Designing an antibody Fv against a Synechococcus DUF1651 protein

The starting design was an antibody Fv directed at a DUF1651 domain-containing protein from an unclassified Synechococcus. All structures and binding outcomes here were computed, not measured.

Starting design: VH: QVQLQQSGPRLVRPSQTLSLTCAISGDSITGVQNRWSWIRQSPSRGLEWLGRTLVYLVNINYYAVSVKSRITVNPDTSRNQFTLQLNSVTPEDTALYYCARNLPGPSGRYAFDYWGQGTLVTVSS VL: QSALTQPASVSGSPGQSITISCTGTSSVTLEKNKVSWYQQHPDKAPKVLLYDVSKRPSGVSSRFSGSKSGNTASLTISGLQAEDQADYHCSSYTRNGKFVFGGGTKLTVL

Target: MPNWDHTTQEQPLQAGRDGWLVNGDEQLLVRFSNGQSTAHGRWVVLSTYRWVRPHPPEPQSQRRMLEHNAIEAWQNMQKVGWRRCRPPVR

Predicted complex (target, then binder):
């Protein structure tokens, strides 16, 4: 699987649609992934994990939102200390 | 201006549940930078952090080990408030209880910039 | 026993500078942890003075300054004033997402 940072795609095209954000100070990891498309539009699923390395991420919750809200959430999270990361192994 | 207004009973009997509410004005409980804590103070223990909630998108809680088995912090986004529930209280839970906001920003969220007025809760028969 | 050690009391005269220490214990070290300081007047909630060791939030006088060396953080109050008479608490954020406080220091202004 290609590295998230090793791609010809611009970061804004994937931001808030597919990817991982980590916050080490909170020991949290959030995955943004494609959800179901409905008559209301494209949905994005946010999966929250508690992640205390070297242990694998432990699932905490999921929620979904329309794509434009997810893109905004991704941008806002990065402004306050969340950083993009590679998918965790396992 | 951010203000935290506390409410709840001041006397609780042993074995019952202590329940306090912190209402927020001038800010949003769901703010992306916002974390909301409960802290208590007693002459014997000084200031003691009990737990916090991070509401924005992740809805996750952190609790002090000393109370982890008995504590719940619940956000109520529709009322812009959060509550403390502490089960099975004993006289050692008698304290002045505060709610507080973590300072916004990447380096600031490790401090508490706005505090509620305090609620003295006595646990006694 | 507090996770951070502070002197129980300190005193100074108006116009002088005083320093209050906050030292990590075996349970919590300060060397790689962030430190904050709070002023608390009687019957009042604590008020943040410093965060991230030495940063002042808006509205806090530059008379309050902070530093950290090794396992000890310090709060310095210059130009001591009568209204500085209060309790002072240090706090640290641990790697596990949790906060601890020192036992507090009572400052008396003579």
């Amino acid at each position: 699987m290609p590295n998230w940072d090793h791609t010809t795609q611009e970061q804004p095209l994937q931001a808030g649609r597919d990817g991982w954000l980590v916050n080490g100070d909170e020991q949290l990891l959030v995955r943004f992934s494609n959800g179901q498309s409905t008559a209301h539009g494209r949905w994005v699923v946010l999966s929250t994990y508690r992640w205390v390395r070297p242990h694998p991420p432990e699932p905490q919750s999921q929620r979904r939102m329309l794509e434009h809200n997810a893109i905004e959430a991704w941008q806002n999270m990065q402004k306050v200390g969340w950083r993009r990361c590679r998918p965790p192994v396992r | 201006q951010v203000q935290l207004q506390q409410s709840g009973p001041r006397l609780v009997r042993p074995s019952q549940t202590l329940s306090l509410t912190c209402a927020i004005s001038g800010d949003s409980i769901t703010g992306v930078q916002n974390r909301w804590s409960w802290i208590r103070q007693s002459p014997s223990r000084g200031l003691e952090w009990l737990g916090r909630t991070l509401v924005y998108l992740v809805n996750i809680n952190y609790y002090a080990v000393s109370v982890k088995s008995r504590i719940t912090v619940n956000p109520d986004t529709s009322r812009n408030q959060f509550t403390l529930q502490l089960n099975s209280v004993t006289p050692e839970d008698t304290a002045l209880y505060y709610c507080a906001r973590n300072l916004p920003g990447p380096s600031g969220r490790y401090a508490f910039d706005y505090w509620g007025q305090g609620t003295l809760v006595t646990v006694s028969s | 026993q507090s996770a951070l050690t502070q002197p129980a009391s300190v005193s100074g005269s108006p116009g002088q500078s005083i320093t209050i220490s906050c030292t990590g214990t075996s349970s919590v070290t300060l060397e790689k942890n962030k430190v904050s300081w709070y002023q608390q007047h009687p019957d009042k909630a604590p008020k943040v003075l410093l965060y991230d060791v030495s940063k002042r939030p808006s509205g806090v006088s530059s008379r309050f300054s902070g530093s950290k060396s090794g396992n000890t953080a310090s709060l310095t109050i210059s130009g001591l004033q009568a209204e500085d008479q209060a309790d002072y608490h240090c706090s640290s954020y641990t790697r596990n997402g949790k906060f601890v406080f020192g036992g507090g220091t009572k400052l008396t202004v003579l």

Binder residues carry H: (heavy) or L: (light) and are numbered sequentially along each chain; target residues have no prefix.

The Fv sat across an acidic patch and a more hydrophobic surface. H:Arg35 and H:Arg52 formed salt bridges with Glu26, while H:Arg109, H:Tyr110 and L:Tyr93 held Asp25. In CDR-H2, H:Leu57 lay against Ala73 and Met77, H:Val58 against Thr48 and Trp82, and H:Ile60 against Leu28 and Gln60. CDR-H1 rested on Val80.

Mutant 1. With H:Val58→Leu, the binder was predicted to grip the target better. This CDR-H2 side chain left Thr48 and Trp82 for Arg63, and backbone hydrogen bonds appeared from H:Tyr56 to Arg63 and from H:Leu57 to Ser61. The longer leucine probably helped seat the loop along that target strand, outweighing lost packing on Ala73, Met77 and Val80. This became the running best.

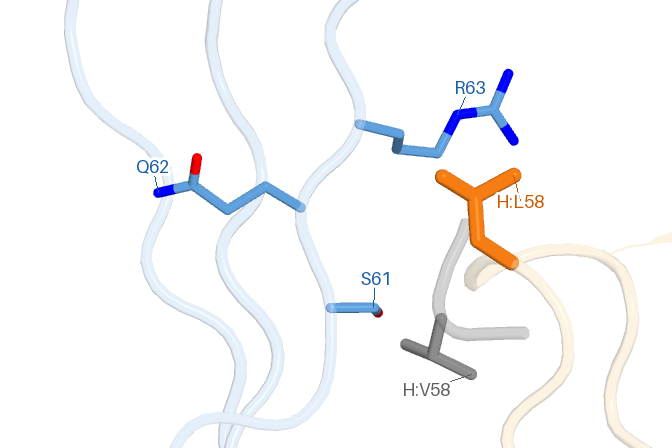
H:Val58→Leu near Ser61 and Arg63, with the old binder laid onto the new pose (old side chain gray, new one orange, target residues blue). Throughout, dashed lines are the polar contacts of just the one model drawn; only those that persist from model to model count as bonds in the text.

Mutant 2. Applied together, H:Ile60→Asn, H:Ser107→Gly and H:Arg109→Thr were predicted to be detrimental to binding. In the running best, H:Ile60 touched Leu28 and Thr48. In CDR-H3, H:Arg109 paired with Glu26 and bonded to the Val80 backbone, while H:Ser107 had no lasting contact. Removing a positive charge beside an acidic patch may have hurt, but the mutant could not be placed reliably, and it was dropped.

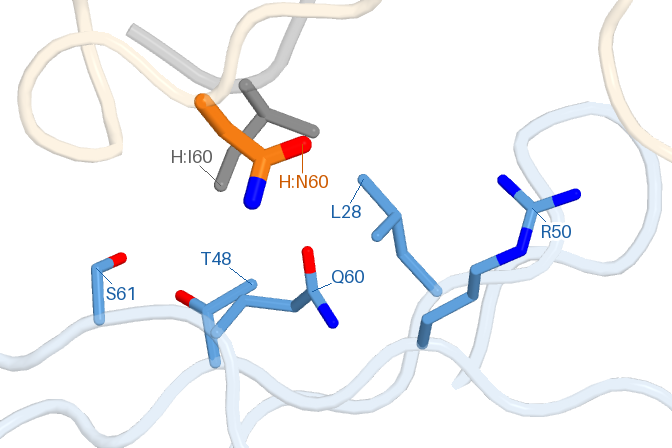
H:Ile60→Asn near Leu28, Thr48 and Gln60.

Mutant 3. The combination of H:Ile60→Asn, H:Ser107→Gly and H:Arg109→Ser was classed as affinity-reducing in the prediction. Serine, like threonine, lacks the reach and charge for the old salt bridge to Glu26. With no dependable pose and the same companion mutations, though, the arginine could not be singled out. None of these was kept.

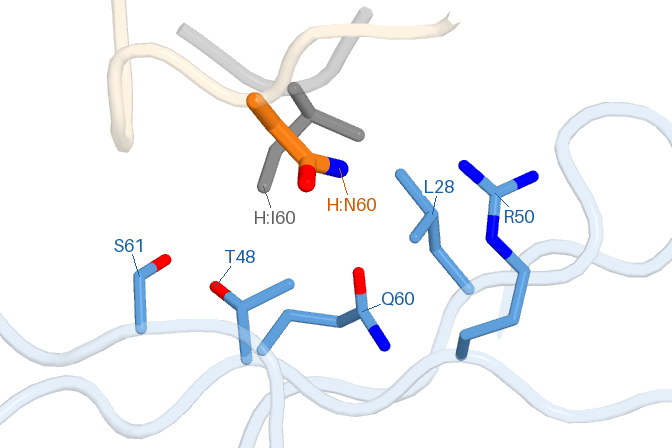
H:Ile60→Asn amid Leu28, Thr48, Arg50, Gln60 and Ser61.

Mutant 4. The variant with H:Gln33→Gly and H:Leu54→Phe was expected to lose affinity. H:Gln33 in CDR-H1 had leaned on Val80, and H:Leu54 in CDR-H2 had grazed Glu26 and Leu28. Glycine offers no side chain for packing, and phenylalanine may have crowded its neighbors, but the new pose was too uncertain to confirm either idea. The pair was discarded.

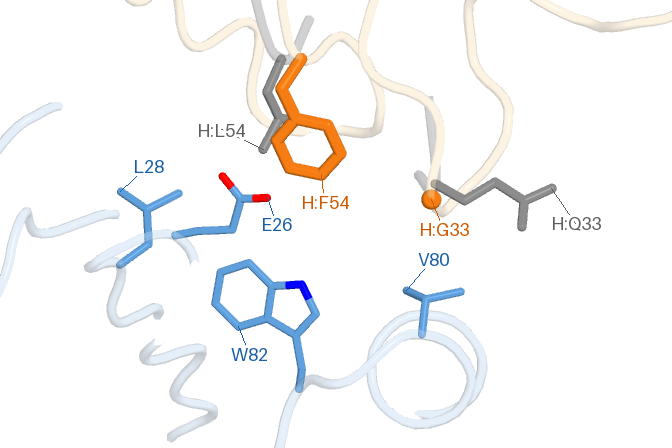
H:Leu54→Phe and H:Gln33→Gly with Glu26, Leu28, Val80 and Trp82.

Mutant 5. For H:Pro104→Val with L:Asn96→Gly, predicted affinity rose relative to the running best. Neither old residue had engaged the target consistently. Now H:Val104 in CDR-H3 brushed Glu26, and L:Gly96 in CDR-L3 bonded backbone to backbone with Asp25. Glycine's flexibility plausibly allowed that approach, although the mutations were not tested separately. Elsewhere, H:Tyr56 switched its hydrogen bond to Asn76, and H:Leu57 took over the backbone bond to Arg63. Both mutations were carried forward.

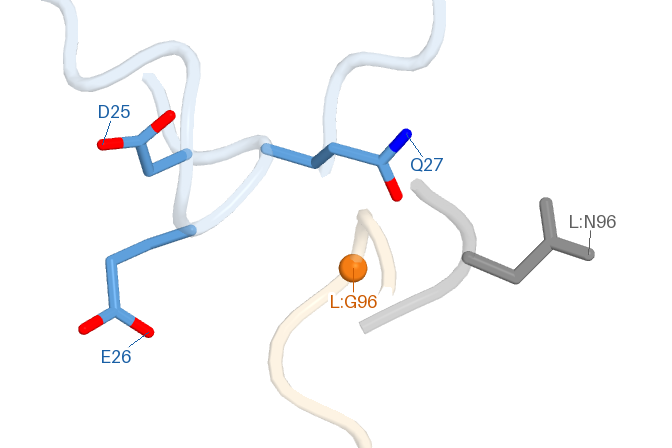
L:Asn96→Gly beside Asp25, Glu26 and Gln27, with the old binder laid onto the new pose.

Mutant 6. With H:Tyr110→Lys and L:Gly96→Asn, the binder was modelled as gripping the target worse. Both positions lost their hydrogen bonds to Asp25: the CDR-H3 lysine found no stable partner, and the asparagine only skimmed Gln27. Added positive charge apparently could not make up for well-placed hydrogen bonds. The running best stood.

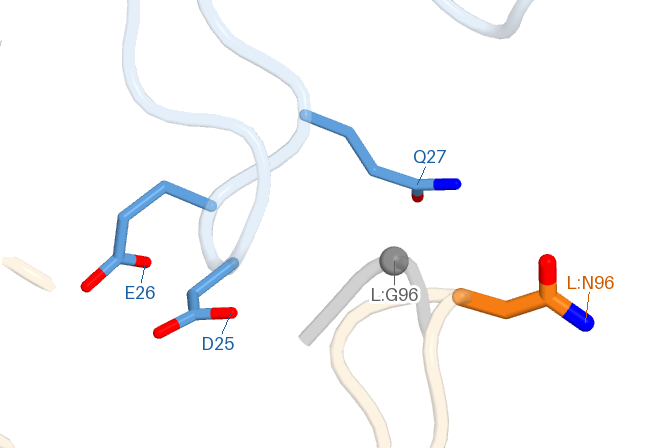
L:Gly96→Asn beside Asp25, Glu26 and Gln27.

Mutant 7. Applied together, H:Gln33→Met and L:Gly97→Lys were predicted to be strongly detrimental. H:Gln33 had rested on Val80, and L:Gly97 in CDR-L3 had lightly touched Asp25 and Glu26. Lysine may have been too bulky there despite its complementary charge, but no trustworthy pose emerged, and the methionine could also have contributed. Neither was kept.

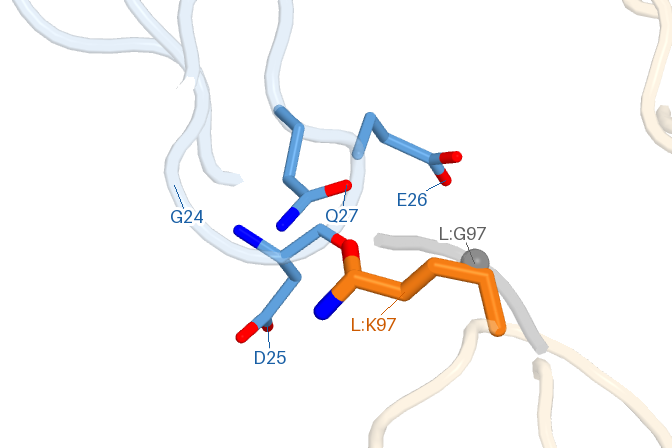
L:Gly97→Lys next to the target stretch from Gly24 to Gln27.

Mutant 8. The prediction classed L:Lys32→Asn as affinity-neutral. Neither residue at this CDR-L1 position held on to the target. Contacts appeared elsewhere, including a salt bridge from L:Lys34 to Asp25, but brought no clear benefit, and the mutation was left behind.

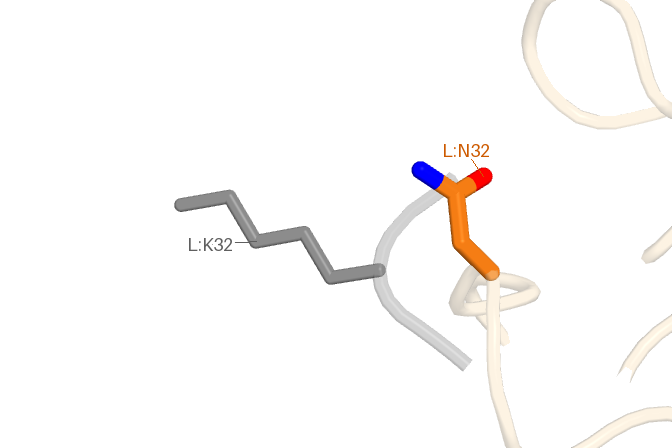
L:Lys32→Asn, with the old binder laid onto the new pose and no target residue close enough to draw.

Mutant 9. The L:Asn33→Lys variant was expected to lose affinity. This CDR-L1 position made no persistent contact before or after, yet L:Gly96 lost its bond to Asp25 and H:Leu58 lost its packing against Val30. The effect was presumably indirect, perhaps through a shift in neighboring loops. The asparagine stayed.

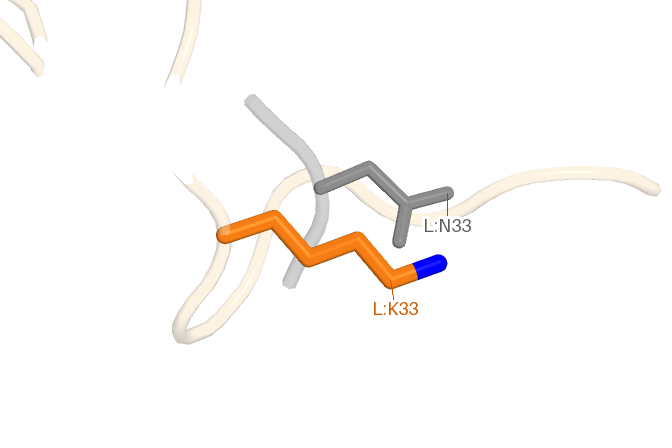
L:Asn33→Lys, with no target residue near enough to show.

Mutant 10. For H:Tyr56→Asn, predicted affinity fell sharply. The CDR-H2 tyrosine had hydrogen-bonded to Asn76 on a target helix, and the mutant had no reliable pose. Since asparagine can also form hydrogen bonds, the likelier loss was the tyrosine's reach and hydrophobic bulk. The mutation was rejected.

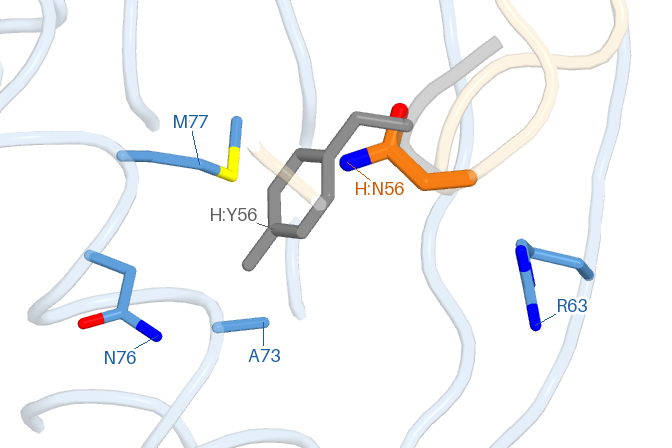
H:Tyr56→Asn among Arg63, Ala73, Asn76 and Met77.

Mutant 11. With H:Val104→Thr, H:Gly105→Leu and H:Tyr110→Glu, the binder was predicted to grip far worse. These CDR-H3 positions lost, respectively, a light touch on Glu26, another on Val80 and the hydrogen bond to Asp25. L:Gly96 also let go of Asp25. Repulsion between glutamate and the acidic patch was a plausible cause, though not an isolated one. The set was dropped.

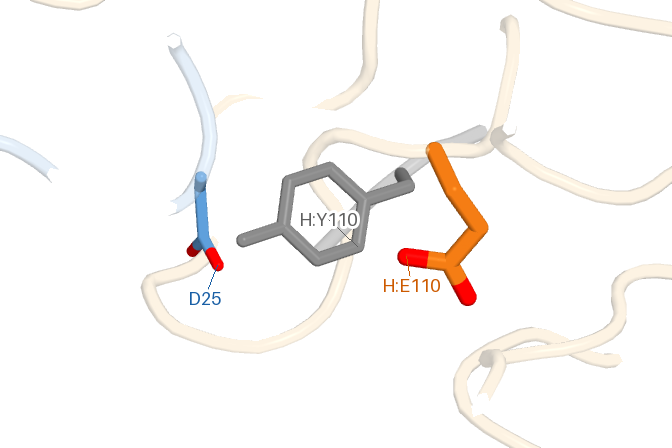
H:Tyr110→Glu beside Asp25.

Mutant 12. Applied to the running best, H:Tyr56→Met was predicted to be neutral for binding. Methionine gave up the hydrogen bond to Asn76, but settled against Met77 and made a backbone bond to Arg63. This suggested that a long hydrophobic side chain could serve here without a hydroxyl. The running best kept its tyrosine.

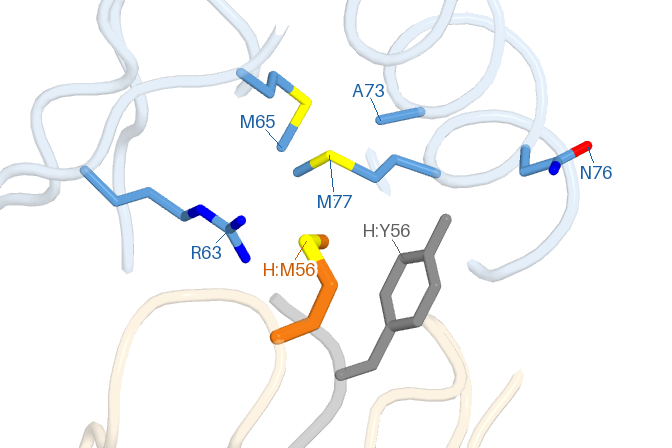
H:Tyr56→Met near Arg63, Asn76 and Met77.

Mutant 13. H:Val55→Pro came out of the prediction as affinity-enhancing. Neither residue had a stable target contact, but the neighbors rearranged. H:Tyr56 traded Asn76 for packing on Met77 and a backbone bond to Arg63, while H:Leu57 moved from Arg63 and Ala73 to Val30. Proline restricts the backbone and may have favored a better-fitting shape of CDR-H2. This became the running best.

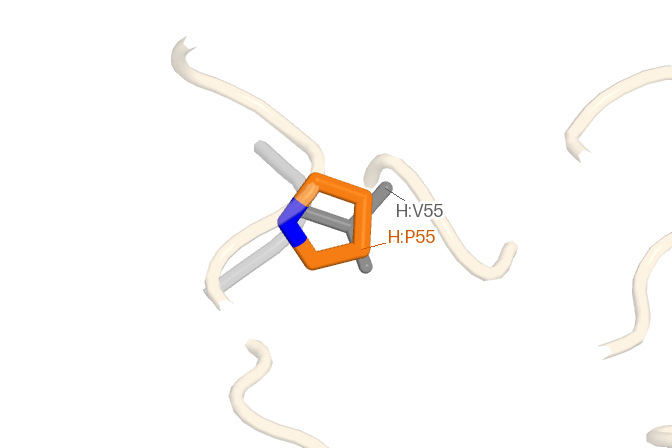
H:Val55→Pro, with no target residue within drawing distance.

Mutant 14. The variant with H:Tyr56→Val, L:Gly96→Lys and L:Gly97→Ser was expected to lose a great deal of affinity. Valine kept the backbone bond to Arg63 but no longer reached Met77. Both glycines had bonded backbone to backbone with Asp25; the lysine lost contact, while the serine still hydrogen-bonded to that backbone. Either region could have accounted for the drop, and nothing was kept.

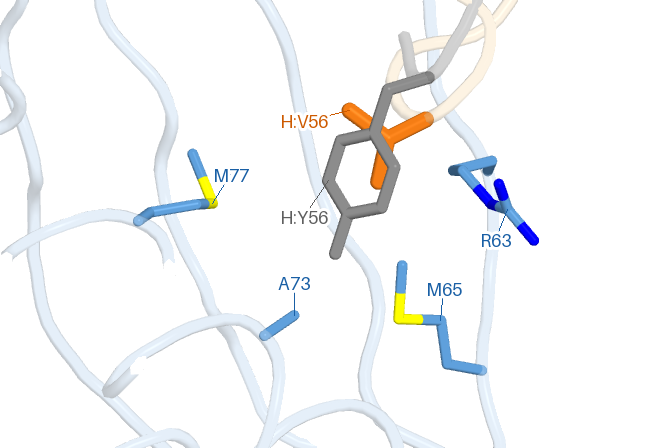
H:Tyr56→Val among Arg63, Met65, Ala73 and Met77.

Mutant 15. For H:Tyr56→Met, now next to H:Pro55, predicted affinity stayed about level. Methionine preserved both the Arg63 backbone bond and the Met77 packing, which probably explained why the side chains were interchangeable. H:Val32 additionally touched Asn76. The running best was unchanged.

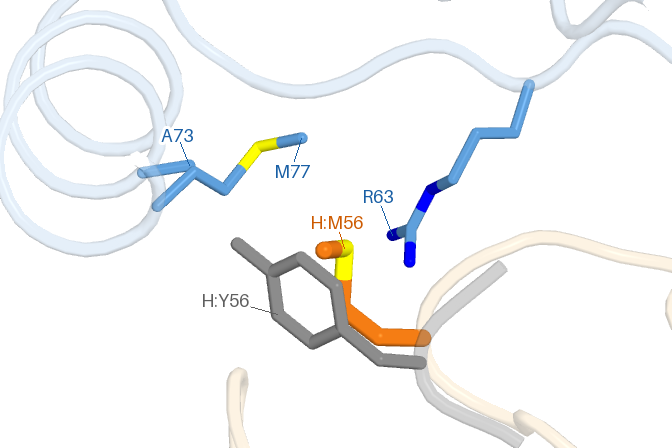
H:Tyr56→Met beside Arg63, Ala73 and Met77.

Mutant 16. With H:Tyr56→Met, H:Ile60→Asn and L:Thr94→Leu, the binder was predicted to grip better. H:Met56 retained the Arg63 and Met77 contacts. H:Asn60 gave up the isoleucine's packing on Leu28, Thr48 and Gln60, but H:Asn59 gained a hydrogen bond to Gln60 and H:Asn61 settled against it. The mutated CDR-L3 position had no regular contact either way. Methionine alone had been neutral, so the gain presumably needed one or both of the other mutations. All three were kept.

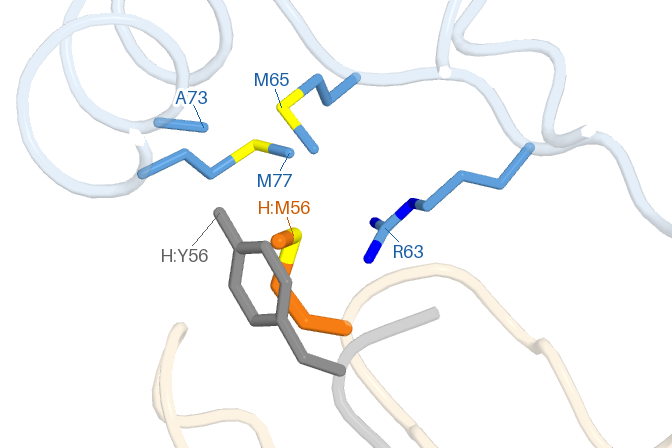
H:Tyr56→Met with Arg63, Met65, Ala73 and Met77.

Mutant 16 was the best design overall, predicted to bind far better than the start and with a confidently modelled interface. It carried H:Val55→Pro, H:Tyr56→Met, H:Val58→Leu, H:Ile60→Asn, H:Pro104→Val, L:Thr94→Leu and L:Asn96→Gly.

Final design: VH: QVQLQQSGPRLVRPSQTLSLTCAISGDSITGVQNRWSWIRQSPSRGLEWLGRTLPMLLNNNYYAVSVKSRITVNPDTSRNQFTLQLNSVTPEDTALYYCARNLVGPSGRYAFDYWGQGTLVTVSS VL: QSALTQPASVSGSPGQSITISCTGTSSVTLEKNKVSWYQQHPDKAPKVLLYDVSKRPSGVSSRFSGSKSGNTASLTISGLQAEDQADYHCSSYLRGGKFVFGGGTKLTVL

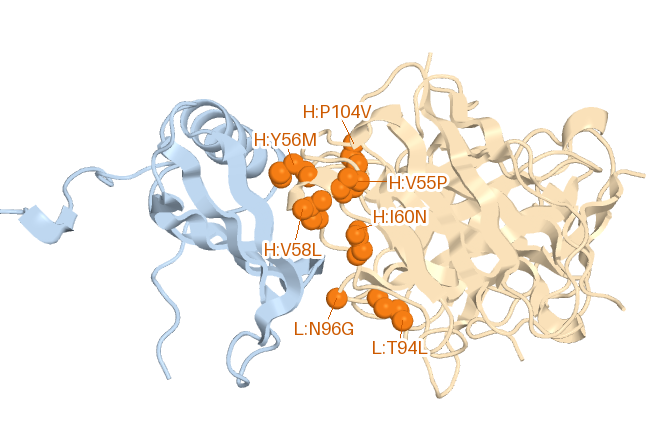
The final complex, with the target pale blue, the binder pale orange and side chains that differ from the start as orange spheres.

At the acidic patch, the predictions favored a binder that met Glu26 with H:Arg35 and H:Arg52, and Asp25 with hydrogen bonds from H:Tyr110, L:Tyr93 and the backbone of L:Gly96. They disfavored combinations that replaced H:Tyr110, L:Gly96 or L:Gly97 with a charged residue, even a positive one. Combinations removing H:Gln33 or H:Arg109 also fared worse, as did L:Asn33→Lys alone.

Along the target's strands and helix, the predictions favored CDR-H2 backbone bonds to Ser61 and Arg63, with H:Pro55 apparently shaping the loop, H:Leu57 covering Val30 and Trp82, and H:Leu58 lying against Arg63. Position H:56 did best with a large, mostly hydrophobic side chain able to reach Met77, either tyrosine or methionine, and short replacements there were the ones to avoid.